Fitting a nanobody to a hydrophobic patch with a charged rim

A site that mixes hydrocarbon with charge makes two demands on a binder: it must cover the nonpolar side chains closely, yet leave each charged group either a polar partner or access to water. The histidine triad (HIT) protein of Corynebacterium otitidis posed this problem for a nanobody of 115 residues.

Target sequence: MSSVFSKIIAGELPGRFVYRTDTVAAFLTIEPVAYGHTLVVPVEEVDKWTDLSPELWAEVSRVARLVGRAVEESFECERAGLLIAGFEVPHAHVHVFPASDMSGYSLAAALSPDETDDAKMDDAAEKLRRALGTDSDGRPA

Starting nanobody: QVQLQESGGGLVQAGGSLRLSCAVSGIIAILYYTYWYRQAPGKQRELVAIIGLLGGPLYADSAKGRFTISRDNTKNTVYLQMDNLKPEDTAVYYCNAERGRASYWGQGTQVTVSS

Co-folded model of the target and the binder:
Amino acid sequence: MSSVFSKIIAGELPGRFVYRTDTVAAFLTIEPVAYGHTLVVPVEEVDKWTDLSPELWAEVSRVARLVGRAVEESFECERAGLLIAGFEVPHAHVHVFPASDMSGYSLAAALSPDETDDAKMDDAAEKLRRALGTDSDGRPA
Amino acid sequence: QVQLQESGGGLVQAGGSLRLSCAVSGIIAILYYTYWYRQAPGKQRELVAIIGLLGGPLYADSAKGRFTISRDNTKNTVYLQMDNLKPEDTAVYYCNAERGRASYWGQGTQVTVSS
Repeated sequence: MSSVFSKIIAGELPGRFVYRTDTVAAFLTIEPVAYGHTLVVPVEEVDKWTDLSPELWAEVSRVARLVGRAVEESFECERAGLLIAGFEVPHAHVHVFPASDMSGYSLAAALSPDETDDAKMDDAAEKLRRALGTDSDGRPA
Repeated sequence: QVQLQESGGGLVQAGGSLRLSCAVSGIIAILYYTYWYRQAPGKQRELVAIIGLLGGPLYADSAKGRFTISRDNTKNTVYLQMDNLKPEDTAVYYCNAERGRASYWGQGTQVTVSS
């Protein structure tokens, strides 16, 4: 049984990709704490981030840093936040999001559905792609 | 054991509305990413809508503007409100929920839209 993130990466479910390579994908969460809230996910389905090979963890970390810089360039925030939880989906994923204080670290405080309509989410993805230099599928140019 | 039960299907005229329900029973469970799929005869199953734990929706192109997914956590139920129905919406509608590695499917509810 593949995870929801594996299904998104495979194109079986929709996703707003902002950066992707053969081994790592970054796409917007559908329950963002703020516009630009991104999940950085290894293509290989590994449950716990501590079980990633050193090489794959390094690649996930590299992409998370790139996304974090893009978040700071694209959205009003004090800094990019970084968080790993992993209790809901058994596929390692790093949360990267704009934050201005500790209240920004509450994954339960997602933006309301009225605040996250498709146009606003598409705009957030495009801002990140522009900062990252990627095409509409998140591929580097 | 978590079980999903769809309800609310039936026969309706084109232009009409139906509200589908997907209720969790057996065990009170933490809500999951929940999906509505549909499958028309001779066609592959296709995604209709997704709702996240906190109510964030995502819609397939065929559903945008006509269907609304929502959840009521106090009843462990996910809804699909289907408005302005068309004969092309005729299908068996399935809900699917995922928790960890577990994936749960309902048995489906038939929606038939007559012209």

All structures and changes in binding were predicted by computation, and none was confirmed by measurement. Residues are numbered sequentially along each chain, without an antibody numbering scheme.

In the starting model, the binder's Tyr33, Tyr35, Leu47, Ile50 and Leu58 covered a patch formed by target Val4, Leu13, Pro14, Ile30 and Val89. The backbone of the CDR2 loop hydrogen-bonded to target Glu31, and that of CDR3 to target Glu88. This design began as the running best, and each mutant was made from the running best of its time.

When L54K was introduced, predicted binding weakened greatly. Leu54 of CDR2 had lain against target Glu31, Ala108 and Ala110, with its backbone bonded to Glu31. The mutant could not be placed reliably on the target. A lysine near a glutamate might seem attractive, but the leucine's nonpolar contact may have mattered more.

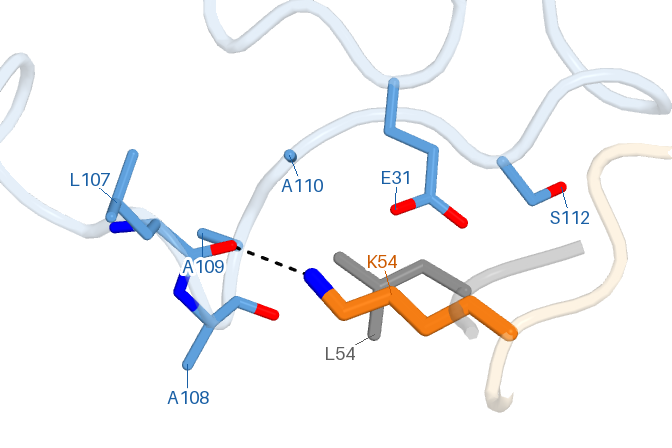
L54K near target Glu31, Ala108 and Ala110, with the old side chain gray, the new one orange and target residues blue. The close-ups each come from a single predicted structure, whose polar contacts are dashed; some don't hold up in repeat predictions, and the text doesn't count them.

Judged against the running best, L54I with E98I conferred much poorer predicted binding. Isoleucine moved the branch at binder position 54 closer to the backbone, and in CDR3 it removed the charge that had paired Glu98 with target Lys7. No dependable complex emerged, and the loss could not be assigned to either substitution alone.

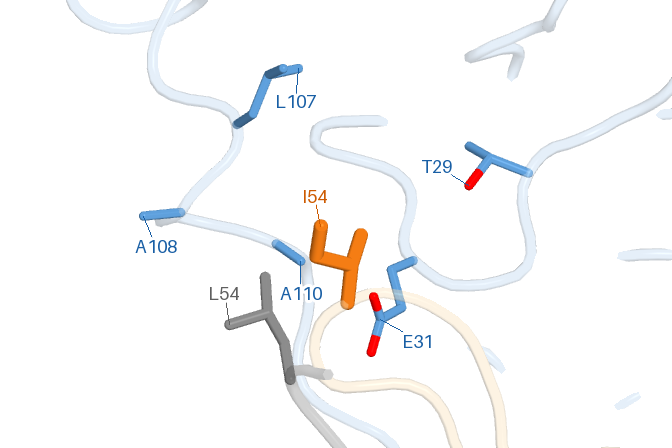
L54I, laid onto the earlier design's pose, near target Glu31, Ala108 and Ala110.

Checked in silico, G52L looked like a large downgrade. The binder's Gly52 had only grazed target Ile30 and Glu31, and the mutant's placement was uncertain. The loop as it then stood may have been unable to accommodate a side chain there.

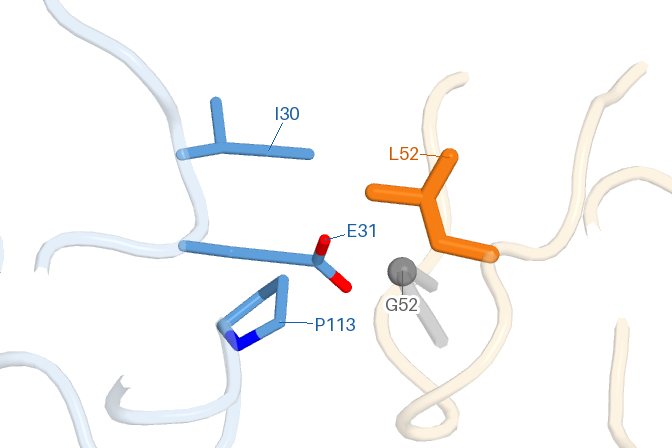
G52L near target Ile30, Glu31 and Pro113.

Under L58W, predicted affinity went down. The binder's Leu58 had rested on target Pro14 and Ile30, whereas the tryptophan mutant had no convincing arrangement. Its broad, rigid ring was perhaps a poor fit for a surface that suited leucine.

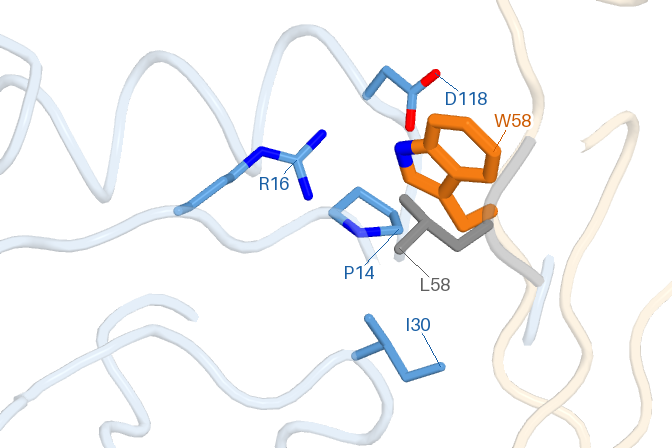
L58W near target Pro14, Arg16 and Ile30.

The computed effect of G52N on binding was a large reduction. The light contact of binder Gly52 with target Ile30 and Glu31 gave way to an unreliable model. Both a polar and a nonpolar replacement had now fared badly, suggesting a limit of space or conformation in this version of the loop.

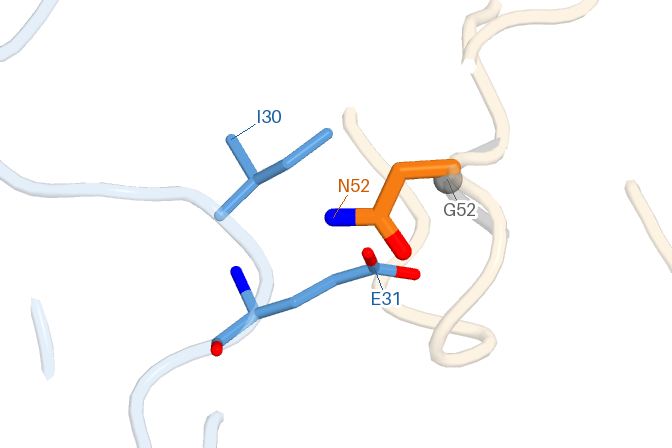
G52N, laid onto the earlier design's pose, near target Ile30 and Glu31.

The next mutant carried G56Y, and the predicted outcome was a steep decline. The backbone of binder Gly56 had hydrogen-bonded to target Glu31. A bulky ring may have disturbed that close approach, although the mutant's model was too uncertain to show how.

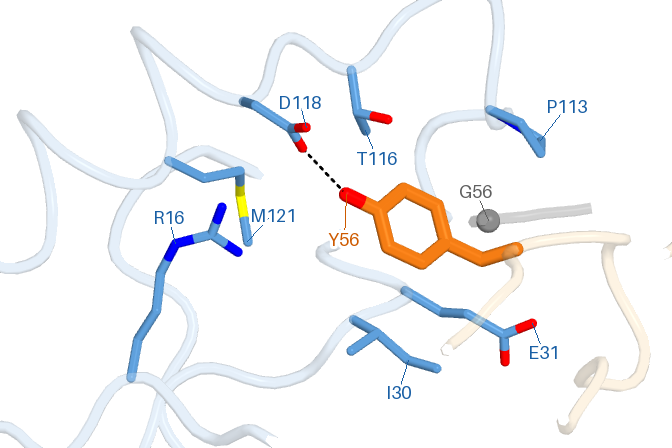
G56Y near target Ile30, Glu31 and Pro113.

When S103L was introduced, modelled binding weakened. Ser103 of CDR3 had touched target Met1. Leucine could in principle have offered the methionine more hydrocarbon, but no trustworthy complex was found, and the contacts left the loss unexplained.

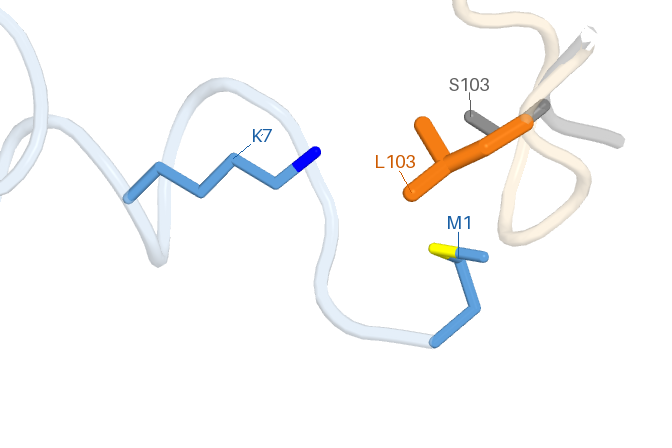
S103L, laid onto the earlier design's pose, near target Met1 and Lys7.

Against the running best, Y33F conferred diminished predicted binding. Tyr33 of CDR1 had nestled against target Val4, Ile30 and Val89, while the mutant could not be positioned with confidence. Since phenylalanine kept the ring, the hydroxyl apparently contributed something that those packing contacts did not reveal.

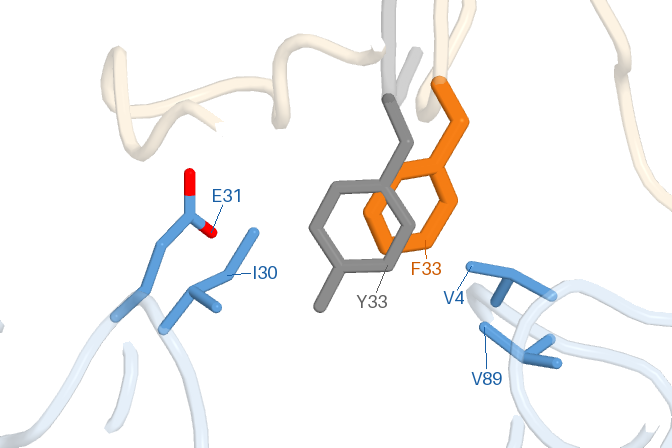
Y33F near target Val4, Ile30 and Val89.

Checked by computation, G100S looked like a downgrade. The binder's Gly100 had shared a backbone-to-backbone hydrogen bond with target Glu88. Glycine permits backbone angles that are costly for other residues, so serine may have disfavored the required shape, though the mutant's geometry remained unresolved. The starting design was still the running best.

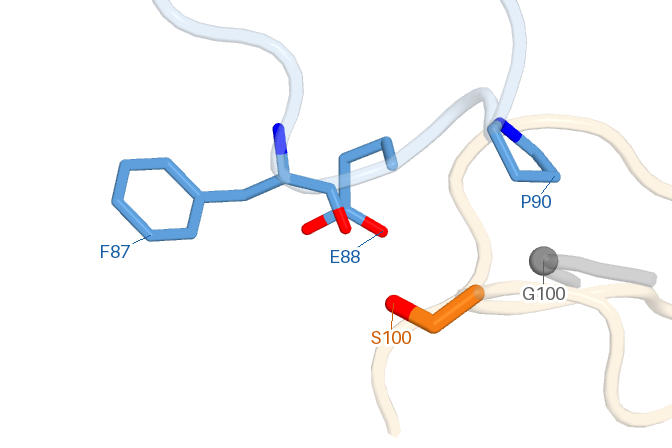
G100S near target Phe87, Glu88 and Pro90.

Under G56A, predicted affinity went up. The binder's Ala56 kept the backbone bond to target Glu31 and added packing against Ile30 and Glu31, so a methyl group seemed to fit where tyrosine had not. Elsewhere, binder Arg99 gained a salt bridge to target Glu88, and binder Leu47 and Trp105 met target Lys7 and Met1, respectively, while Leu54 lost touch with target Ala108. This mutant became the running best.

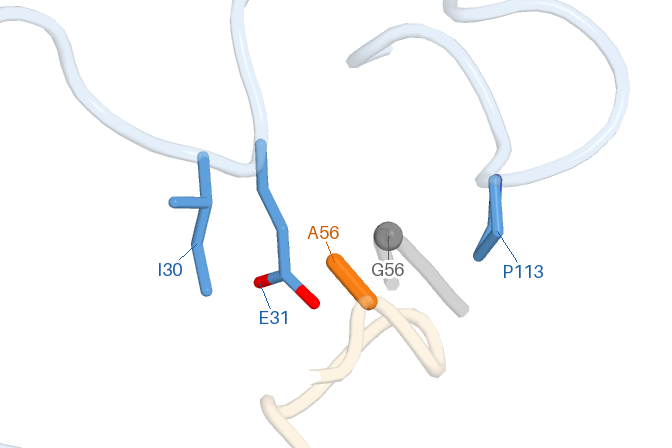
G56A near target Ile30, Glu31 and Pro113.

The predicted effect of G52L, judged against this running best, was a large improvement. Where binder Gly52 had only brushed target Glu31, leucine pressed against both Ile30 and Glu31, and binder Tyr33 recovered its contact with target Val4. The same substitution had been strongly unfavorable in a parent differing only at position 56. Alanine there had probably settled the loop so that leucine could reach the target. Both substitutions were carried forward.

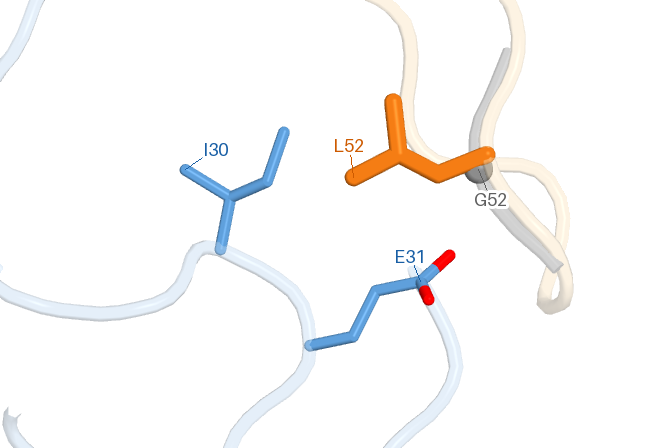
G52L near target Ile30 and Glu31.

The next mutant combined L53P and P57A, and the computed outcome was an improvement. The binder's Leu53 had by then been lying against target Glu88, whereas Pro53 only skimmed Glu31 and Glu88. Binder position 57 scarcely met target Ile30 before or after. The gains lay elsewhere: binder Tyr33 now packed against and hydrogen-bonded to target Glu88, and binder Tyr35 reached target Lys7. Relocating a proline may have reshaped CDR2 and adjusted how the nanobody sat. Neither substitution could be credited alone, and both joined the running best.

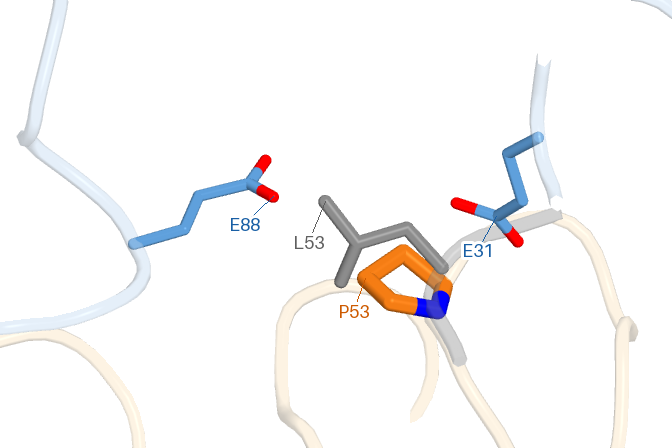
L53P near target Glu31 and Glu88.

When E98Y was introduced, predicted binding weakened sharply. In the running best, Glu98 made only a glancing contact with target Met1. Tyrosine reached target Pro90, but binder Tyr33 lost its hydrogen bond to target Glu88, and target Lys7 lost both its packing with binder Tyr35 and its hydrogen bond with binder Tyr37. The glutamate may have supported this network indirectly, perhaps through its charge.

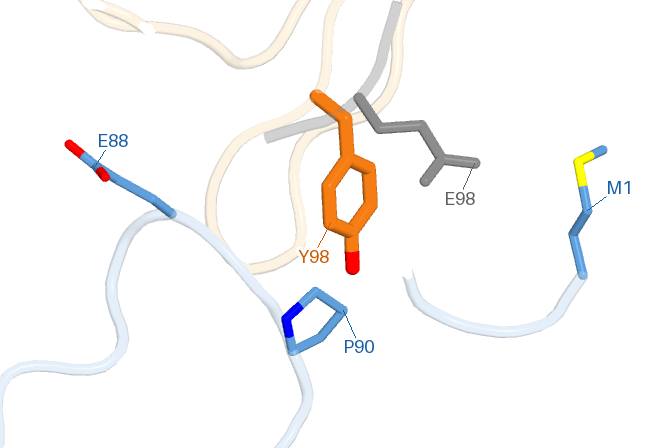
E98Y near target Met1, Glu88 and Pro90.

Compared with the running best, L54G with A57R conferred weaker modelled binding. The binder's Gly54 kept the backbone bond to target Glu31 but gave up the leucine's packing on Glu31 and Ala110. Binder Arg57, like the alanine before it, hardly touched target Ile30. The hydrogen bond from Tyr33 to target Glu88 and the contact of Tyr35 with target Lys7 also disappeared. Lost leucine packing was a plausible cause, but the two substitutions were not separated.

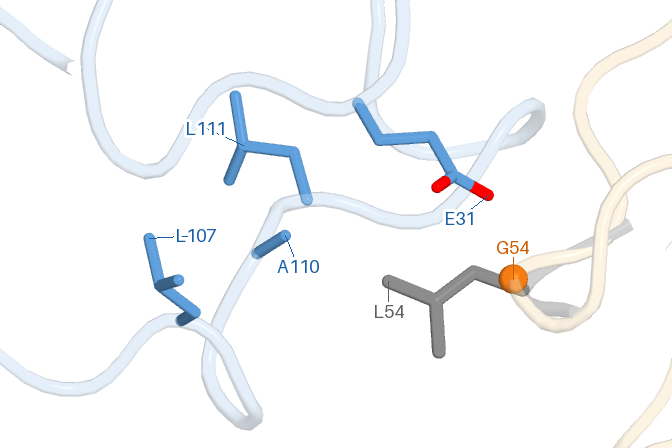
L54G near target Glu31, Leu107 and Ala110.

Checked in silico, Y59K looked like a wash. Tyrosine and lysine at this binder position both lay at the fringe of target Leu13 and Pro14, which probably explained the tolerance. The running best kept Tyr59.

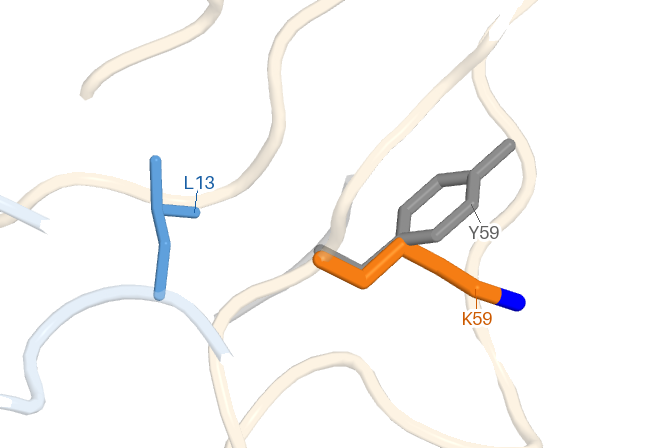
Y59K near target Leu13.

Under L54D, expected affinity fell steeply. The binder's Leu54 had covered target Glu31 and Ala110, and the mutant yielded no reliable complex. Repulsion between aspartate and Glu31 may have contributed, but lysine had also fared badly here, so replacing a well-fitted hydrocarbon with either charge seemed the broader problem.

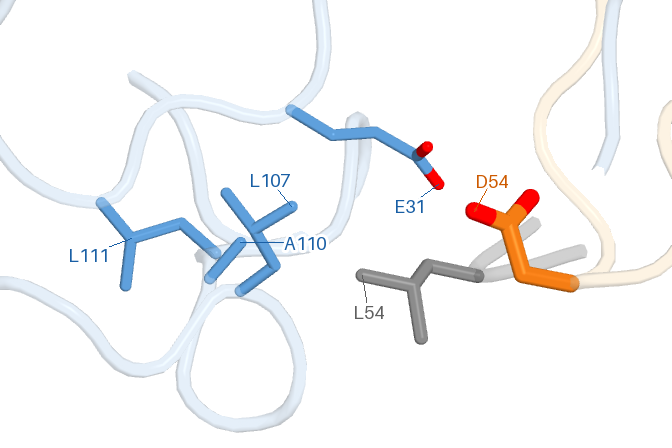
L54D near target Glu31, Leu107 and Ala110.

The predicted effect of L52S on binding was a reduction. Serine hydrogen-bonded to target Glu31 and still lay against it, but lacked the leucine's contact with target Ile30. Binder Tyr33 also lost its packing on target Val4 and both its interactions with target Glu88. The new hydrogen bond apparently did not repay these losses, and Leu52 was retained.

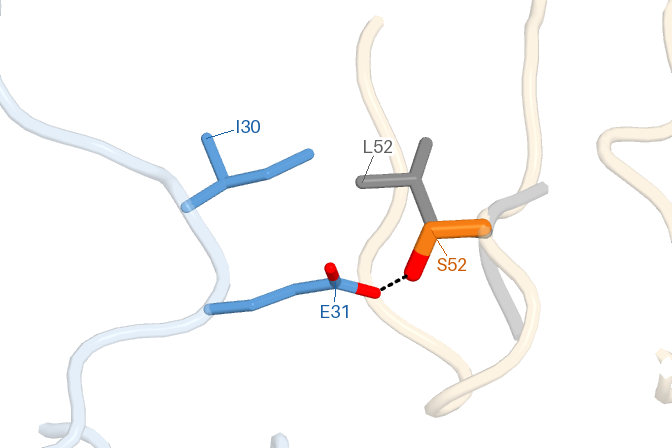
L52S near target Ile30 and Glu31.

The best design overall carried G52L, L53P, G56A and P57A, all in CDR2. It was predicted to bind far better than the starting nanobody, and its interface was modelled with confidence.

Final sequence: QVQLQESGGGLVQAGGSLRLSCAVSGIIAILYYTYWYRQAPGKQRELVAIILPLGAALYADSAKGRFTISRDNTKNTVYLQMDNLKPEDTAVYYCNAERGRASYWGQGTQVTVSS

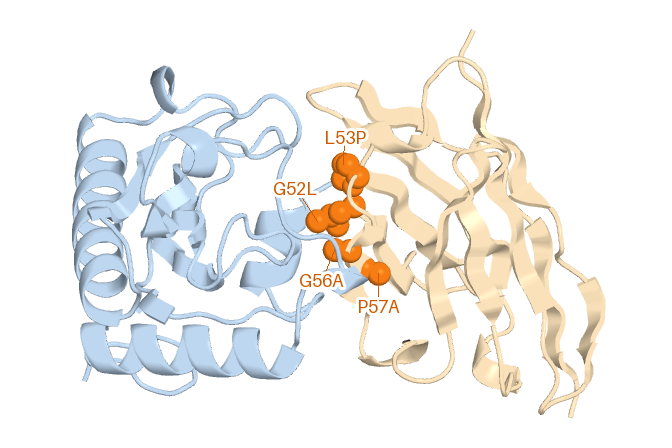
The whole final complex, with the target pale blue, the binder pale orange and the side chains that differ from the start as orange spheres.

The predictions favored a binder that surrounded target Ile30 and Glu31 with aliphatic side chains while offering Glu31 a backbone hydrogen bond. In CDR2 this meant a small alanine at 56, leucine at 52 once that alanine was present, and leucines at 54 and 58, the latter spanning target Ile8, Leu13, Pro14 and Ile30. The binder's Pro53 and Ala57 were favored as a pair.

Around this core, the models favored tyrosine at binder position 33 and glycine at 100, both hydrogen-bonded to target Glu88, and the retention of binder Glu98 and Ser103. The final model also placed binder Tyr35 and Tyr37 against target Lys7, and paired binder Arg99 and Arg101 with target Glu88 and Asp47, respectively, although these positions were never varied. The predictions argued against a charge at binder position 54, large aromatic rings at 56, 58 or 98, and trading the leucine at 52 for a small polar side chain.